Researcher: The target is a domain of unknown function (DUF) protein from Eubacteriales, annotated from an E. rectale gene.

Target sequence: MNFSKLKKNIIDVIKEQQIKLGYRKESVRLYYPLQSLNRLLGTDLNESEMKSVLNAFAECVKEELGSIGISCENKRFCFFLPEEASEFIYSHTDQNGFLYDFISTVSKHNVSVDEIIGVFKKYSDCVHVEKINNGEFDYLIYFENGEPDDYRYCLTVEGEHIIYHRFTLEDYKDFYTDN

Starting binder: MKVSDDDILYSRDVEVNGRRYEVLLLRRGGGSSIYLREGGQIIFLLPAPVSDRLTEEEFEEEVEEIVRYLERQR

Folding the sequences together gives this model.
Amino acid sequence: MNFSKLKKNIIDVIKEQQIKLGYRKESVRLYYPLQSLNRLLGTDLNESEMKSVLNAFAECVKEELGSIGISCENKRFCFFLPEEASEFIYSHTDQNGFLYDFISTVSKHNVSVDEIIGVFKKYSDCVHVEKINNGEFDYLIYFENGEPDDYRYCLTVEGEHIIYHRFTLEDYKDFYTDN
Amino acid sequence: MKVSDDDILYSRDVEVNGRRYEVLLLRRGGGSSIYLREGGQIIFLLPAPVSDRLTEEEFEEEVEEIVRYLERQR
């Protein structure tokens, strides 16, 4: 069982929250549907089987993230991460890299899509930009070679604001590509 | 961004530091996500894993987090 994608996604979400909302030493709750967990783990488990796997995951990450709590209701799992997880992530992740620059830029009033693309191009020569205009999103941007990350960034132009959604590759493929 | 009433799963009006906001759970992006709306315009998405739904209790917990964030923004 490879836990690295799940662990990375948990850390990346909390880091995103810390950058956007500001760091606080406090516990965090994240909610993952069974289907998202199966995509991140590369499995096709039911709720009961996933509970067992996530108990093993909790032991695997305990040294770094502390004693995480895991509960489930209706095929959705809540991860309760203690204060030491928040502190570990804040202390051991780059707070000035691509994600910081991206959030700082996209959050600006009257930001342009070109400015946002510029942030991606600062960190990679291999940036995909696609105008998708699908009623939900206007643009899809991502790093073609998976560096610095392999997330899919969907933008919606909302008057003088741009709203973004960051998807794991696995979720984006499931939601928005024909198979 | 156009928001259909049919896409709003939960909504909570809040007032923080003299400003009025709506916290919305919207069906969007393959699941649901929490947004902040001010003056009819979406201004903010809460970073979170994609979820196909939250319970009303879970939504209200997230509203509390957003209110604390807004209080810090003044």

Modeller: Every structure and effect on binding here is a computed prediction, not a measurement.

Researcher: Is complex formation favoured by the binder swaps M1->R/Y35->S/F44->W/A48->M?

Modeller: Strongly disfavoured, in the prediction, with no reliable pose. M1 lay against the target's T156 and E158, Y35 hydrogen-bonded to its H165, F44 covered its K20 and L21, and A48 grazed its V13. Serine may be too short or tryptophan too bulky, but no swap is isolated.

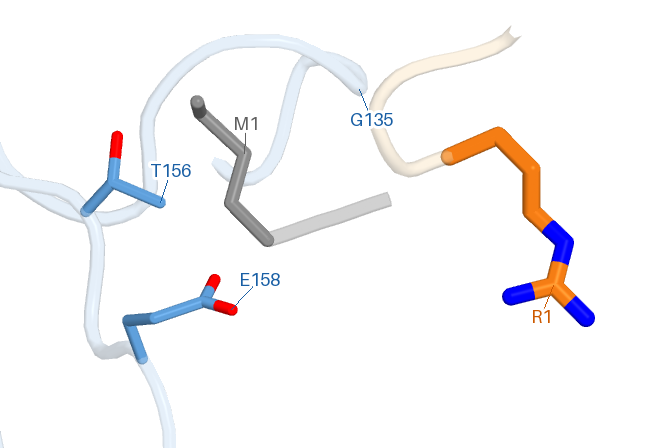
M1->R near target T156 and E158, overlaid on the earlier pose, with the old side chain gray, the new one orange and target residues blue. These views use one predicted model apiece and draw its polar contacts as dashes; the text follows the consensus of the predictions, so the two can differ.

Researcher: How does E58->S rank against the starting design?

Modeller: Far below it in predicted binding. E58, on the binder's helix, rested on the target's Y31 and formed a salt bridge with its R76. Serine has neither that reach nor that charge, which probably explains why the mutant finds no dependable placement.

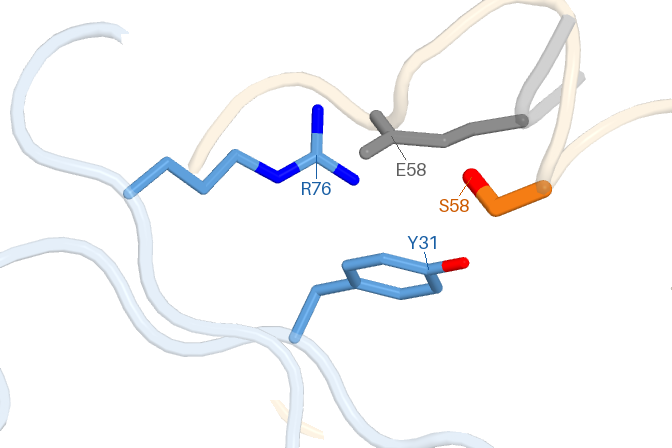
E58->S beside target Y31 and R76.

Researcher: How does G29->K/S51->G affect the favourability of binding?

Modeller: It is predicted to go up, making this the best design so far. Loop residue G29 offered only backbone hydrogen bonds, to the target's E136 and Y176. Lysine lies along the target's F175 and Y176 and hydrogen-bonds to the F175 backbone. Position 51 makes little contact either way, though neighbouring V50 gains a backbone bond to the target's S36. Either swap could be responsible.

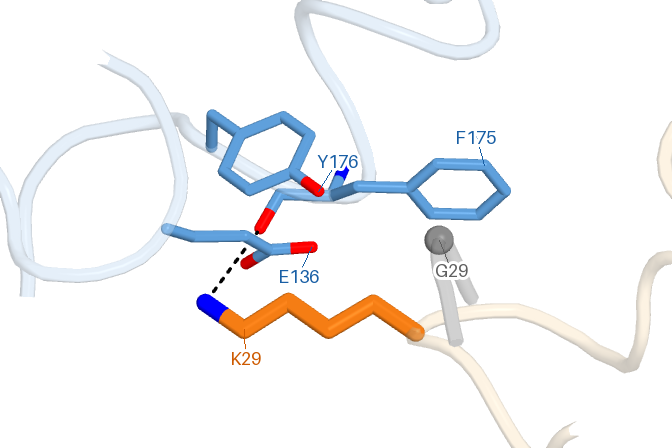
G29->K with target E136, F175 and Y176, the old binder overlaid on the new pose.

Researcher: Verdict on Q41->R/P47->I?

Modeller: Severely detrimental to predicted binding, leaving the pose uncertain. Q41, on a binder strand, hydrogen-bonded to the backbone of the target's E158. Loop residue P47 nestled against the target's helical E16, Q17 and K20, with a backbone bond to Q17. This pair alone cannot show which change hurts.

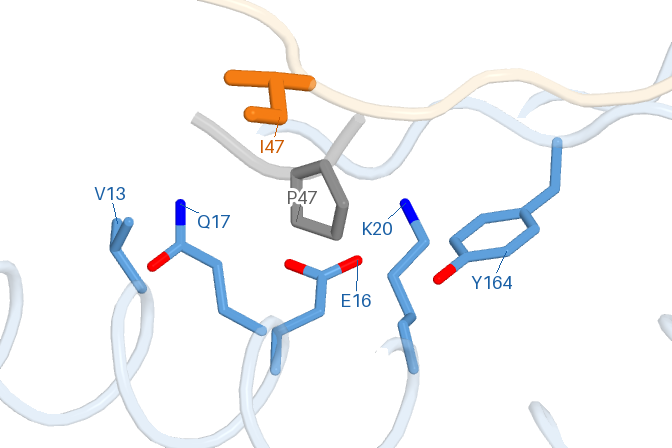
P47->I near target E16, Q17 and K20.

Researcher: Does P47->Y compromise binding?

Modeller: Yes, badly, the model predicts. Tyrosine keeps no stable contact where proline fitted against the target's helix, and binder P49 and V50 lose contacts with the target's Y32 and S36. Proline's compact, rigid ring probably shapes the loop for its neighbours too.

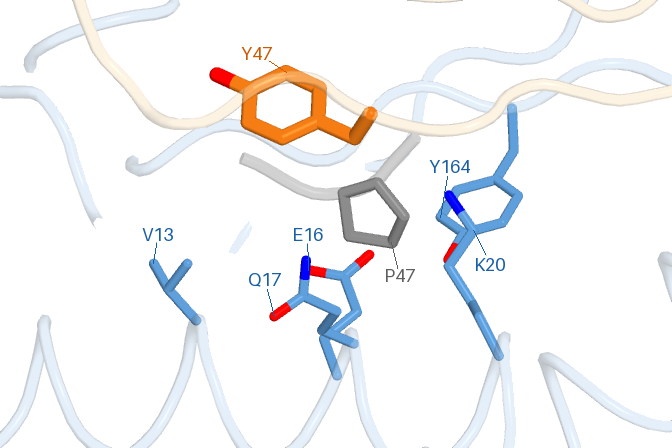
P47->Y near target E16, Q17 and K20.

Researcher: Would Q41->R alone mature affinity?

Modeller: No, predicted affinity erodes sharply. Arginine loses the bond to the target's E158 backbone and only brushes its H161. Further away, binder P47 and V50 lose contacts with the target's Q17 and F167. A nearby acidic residue apparently does not guarantee arginine a salt bridge.

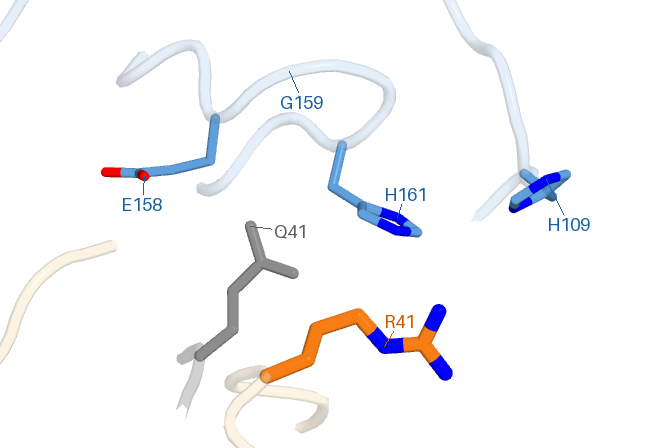
Q41->R near target E158, G159 and H161.

Researcher: Is complex formation favoured by D52->A?

Modeller: Favoured, by prediction, and this becomes the best design so far. The loop aspartate only skimmed the target's P33, and alanine skims its Y31 and P33, so contacts explain little. Removing an unpaired charge beside these rings may lower the cost of shedding water.

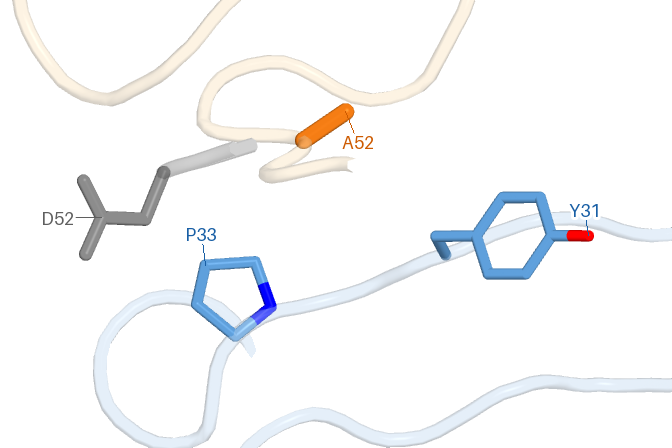
D52->A with target Y31 and P33, the old binder overlaid on the new pose.

Researcher: Where does R28->G/L45->I/P47->Q/Y69->L rank?

Modeller: Far below the best design so far in predicted binding, with no trustworthy pose. R28 paired with the target's E136 and hydrogen-bonded to its H165, L45 contacted its K20 and H165, and Y69 leaned on its L21. Losing P47 is a suspect, given the tyrosine result, but the others may contribute.

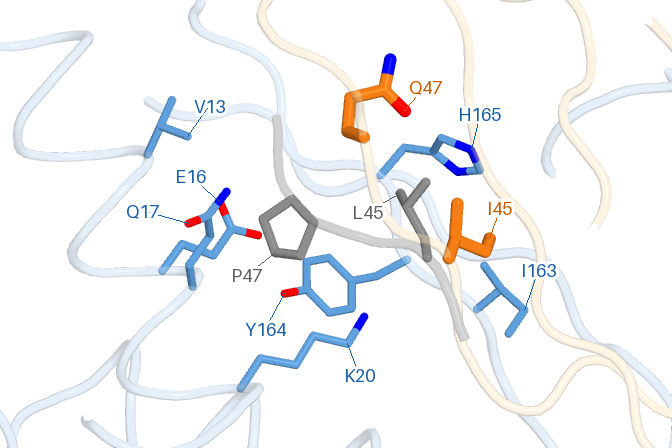
L45->I/P47->Q near target Q17, K20 and H165, overlaid on the earlier pose.

Researcher: What does R28->T/F44->E/E62->K/E65->V do to the favourability of binding?

Modeller: It goes steeply down in the prediction, and the binder fails to settle. The swaps remove salt bridges from R28 to the target's E136 and from E65 to its R24. They also put a charge where F44 met the target's greasy L21, and reverse one at E62, near its R29. Any could matter.

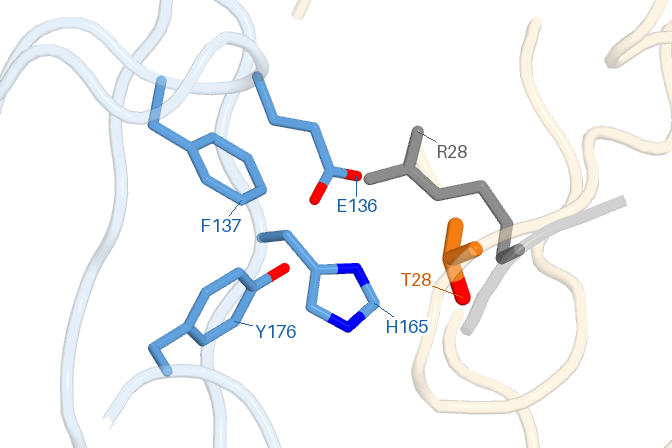
R28->T near target E136, H165 and Y176.

Researcher: Your verdict on R28->H/K29->R/P49->F/V50->R?

Modeller: Predicted to be highly detrimental, with no convincing complex. Besides the contacts at 28 and 29, this disturbs P49, against the target's V13, L30 and Y32, and V50, against its F167, D171 and F175. Those largely hydrophobic patches may not accommodate larger residues, though the blame cannot be divided.

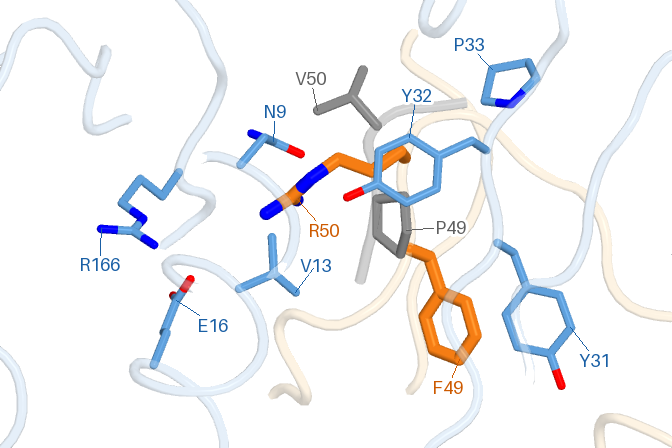
P49->F/V50->R near target V13, Y31, Y32 and P33.

Researcher: Does I42->L/L45->Q compromise binding?

Modeller: No, predicted binding about matches the best design so far, which stays unchanged. On the binder's strand, L42 keeps contact with the target's I163 and adds its E158. Q45 preserves the backbone bond to the target's K20 and still meets its H165. Elsewhere, gains around binder positions 29 and 30 may offset losses at M1, R28 and E65.

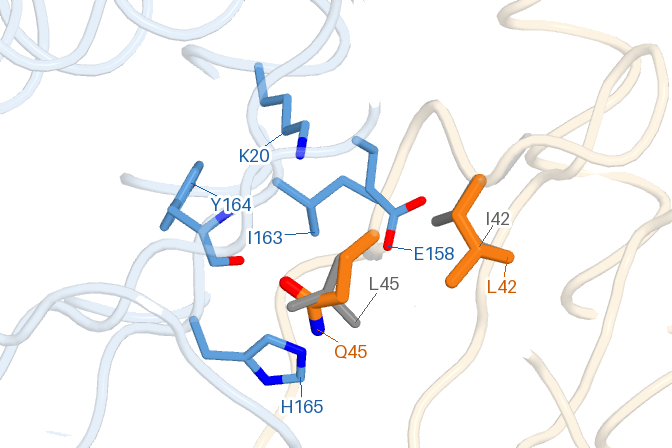
I42->L/L45->Q with target K20, E158, I163 and H165.

Researcher: Is Y35->L/I43->F/E61->D/E65->Q affinity-maturing?

Modeller: No, expected affinity falls heavily and the pose is unresolved. Leucine cannot make Y35's hydrogen bond to the target's H165, and glutamine cannot make E65's salt bridge to its R24. Position 43, against the target's H161, grows, while 61, near its R29 and Y31, shortens. The cause is not isolated.

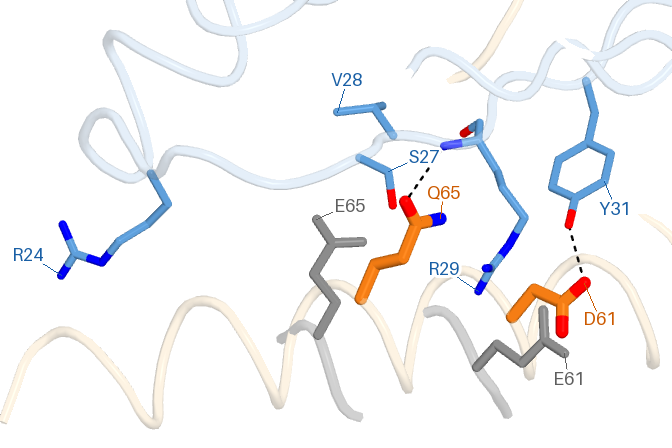
E61->D/E65->Q near target R24, R29 and Y31.

Researcher: Does G30->A/I34->V/I42->L/L45->Q favour complex formation?

Modeller: Yes, it is predicted to, and all these swaps enter the best design so far. L42 and Q45 behave as before, when they were neutral, which points to the added pair. G30 hardly reached the target's F175, whereas alanine sits against its F175 and Y176. That methyl group is the likelier contributor, although V34, with no lasting target contact, could act through the fold.

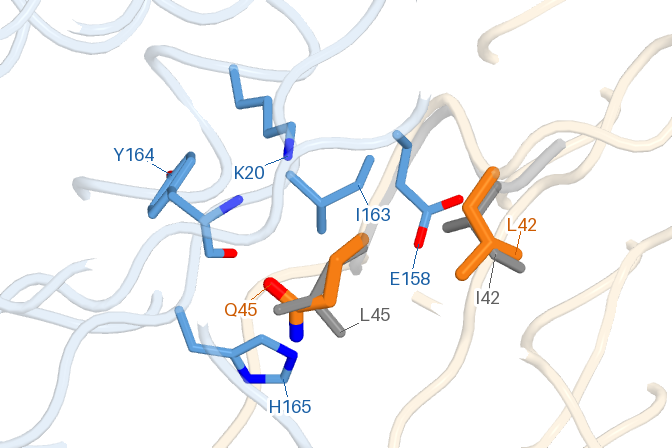
I42->L/L45->Q with target K20, E158, I163 and H165.

Researcher: How would you rank K29->P/A30->L/Q45->V/P49->E?

Modeller: Below the best design so far, by predicted binding. P29 loses the backbone bond to the target's E136, and both 29 and 30 leave its Y176. V45 keeps the bond to the target's K20. E49 abandons the target's L30, Y31 and Y32, hydrogen-bonding to its N9 but approaching its D171, where like charges may repel.

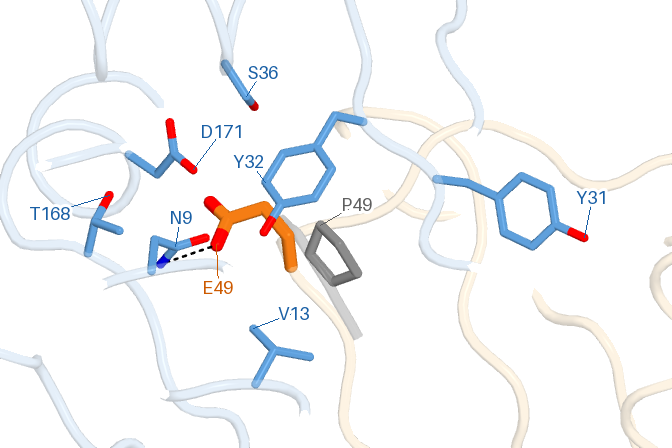
P49->E near target N9, Y31, Y32 and D171.

Researcher: How does A52->V affect the favourability of binding?

Modeller: It is essentially unaffected in the model, so alanine stays. Valine extends contact from the target's Y31 to its Y32 and P33, but binder V50 and R53 lose backbone bonds to the target's S36 and R76. The extra packing seems to be paid for by neighbours.

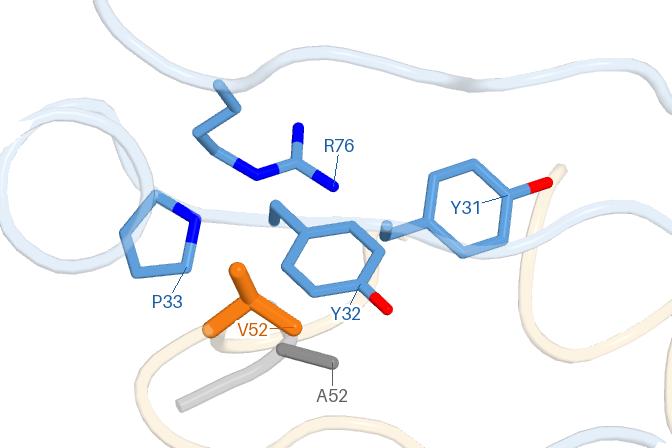
A52->V beside target Y31, Y32, P33 and R76.

Researcher: And the verdict on Q41->N/L42->Y/P49->F/G51->M?

Modeller: Very detrimental, as predicted binding goes. N41 stays marginal and Y42 keeps leucine's partners. F49 retains only the target's Y31. M51 reaches the target's F167, but binder V50 loses both that residue and S36, and P47 loses its bond to the target's Q17. Added bulk may displace the loop.

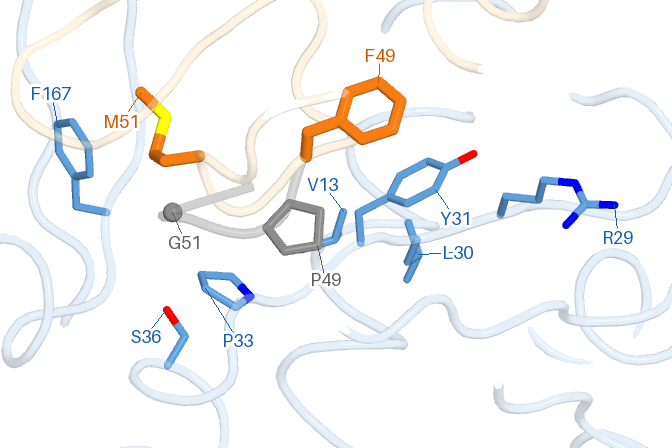
P49->F/G51->M near target L30, Y31, S36 and F167.

Researcher: Does L42->Q/G51->L compromise binding?

Modeller: Yes, predicted binding suffers greatly. Q42 still meets the target's E158 and I163, though it is more polar. L51 gains the target's Y31, while binder Q45 and V50 lose backbone bonds to the target's K20 and S36, and P47 slips off its Q17. Bulk at 51 again accompanies a disturbed loop, but is never tested alone.

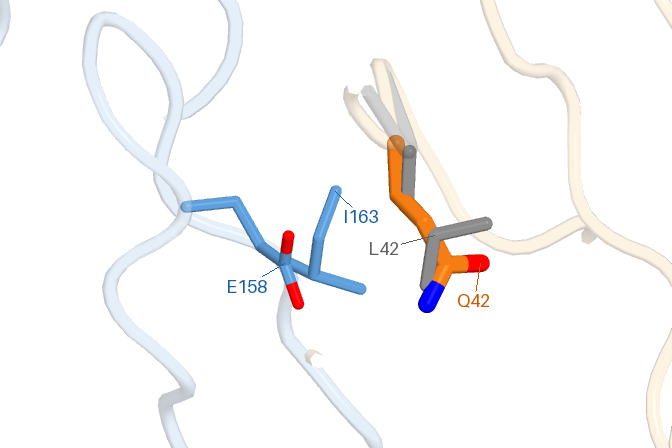
L42->Q beside target E158 and I163.

Researcher: Which design is best overall?

Modeller: The one carrying G29->K/G30->A/I34->V/I42->L/L45->Q/S51->G/D52->A. It has a confidently modelled interface and is predicted to bind far better than the start.

Final binder: MKVSDDDILYSRDVEVNGRRYEVLLLRRKAGSSVYLREGGQLIFQLPAPVGARLTEEEFEEEVEEIVRYLERQR

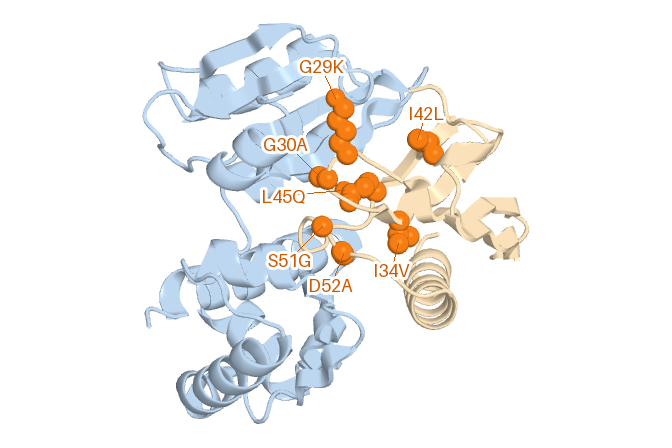
The final complex, with the target pale blue, the binder pale orange and side chains changed from the start as orange spheres.

Researcher: What does this target want from a binder?

Modeller: Single swaps give the clearest guidance. The predictions favour proline at 47 against the target's E16, Q17 and K20, glutamate at 58 by its Y31 and R76, glutamine over arginine at 41, and a small nonpolar residue at 52.

Combined swaps suggest, less firmly, lysine at 29 and alanine at 30 by the target's F175 and Y176, with compact P49, V50 and G51 in the loop. They are consistent with keeping R28 by the target's E136, Y35 at its H165, and aromatic F44 and Y69 on its L21. Leucine or isoleucine suits 42, and leucine or glutamine suits 45, whose backbone bonds to the target's K20.

The predictions disfavour bulk at 47 and probably at 49 and 51, acidic residues at 52 and perhaps 49, and new contacts that cost neighbours their backbone hydrogen bonds.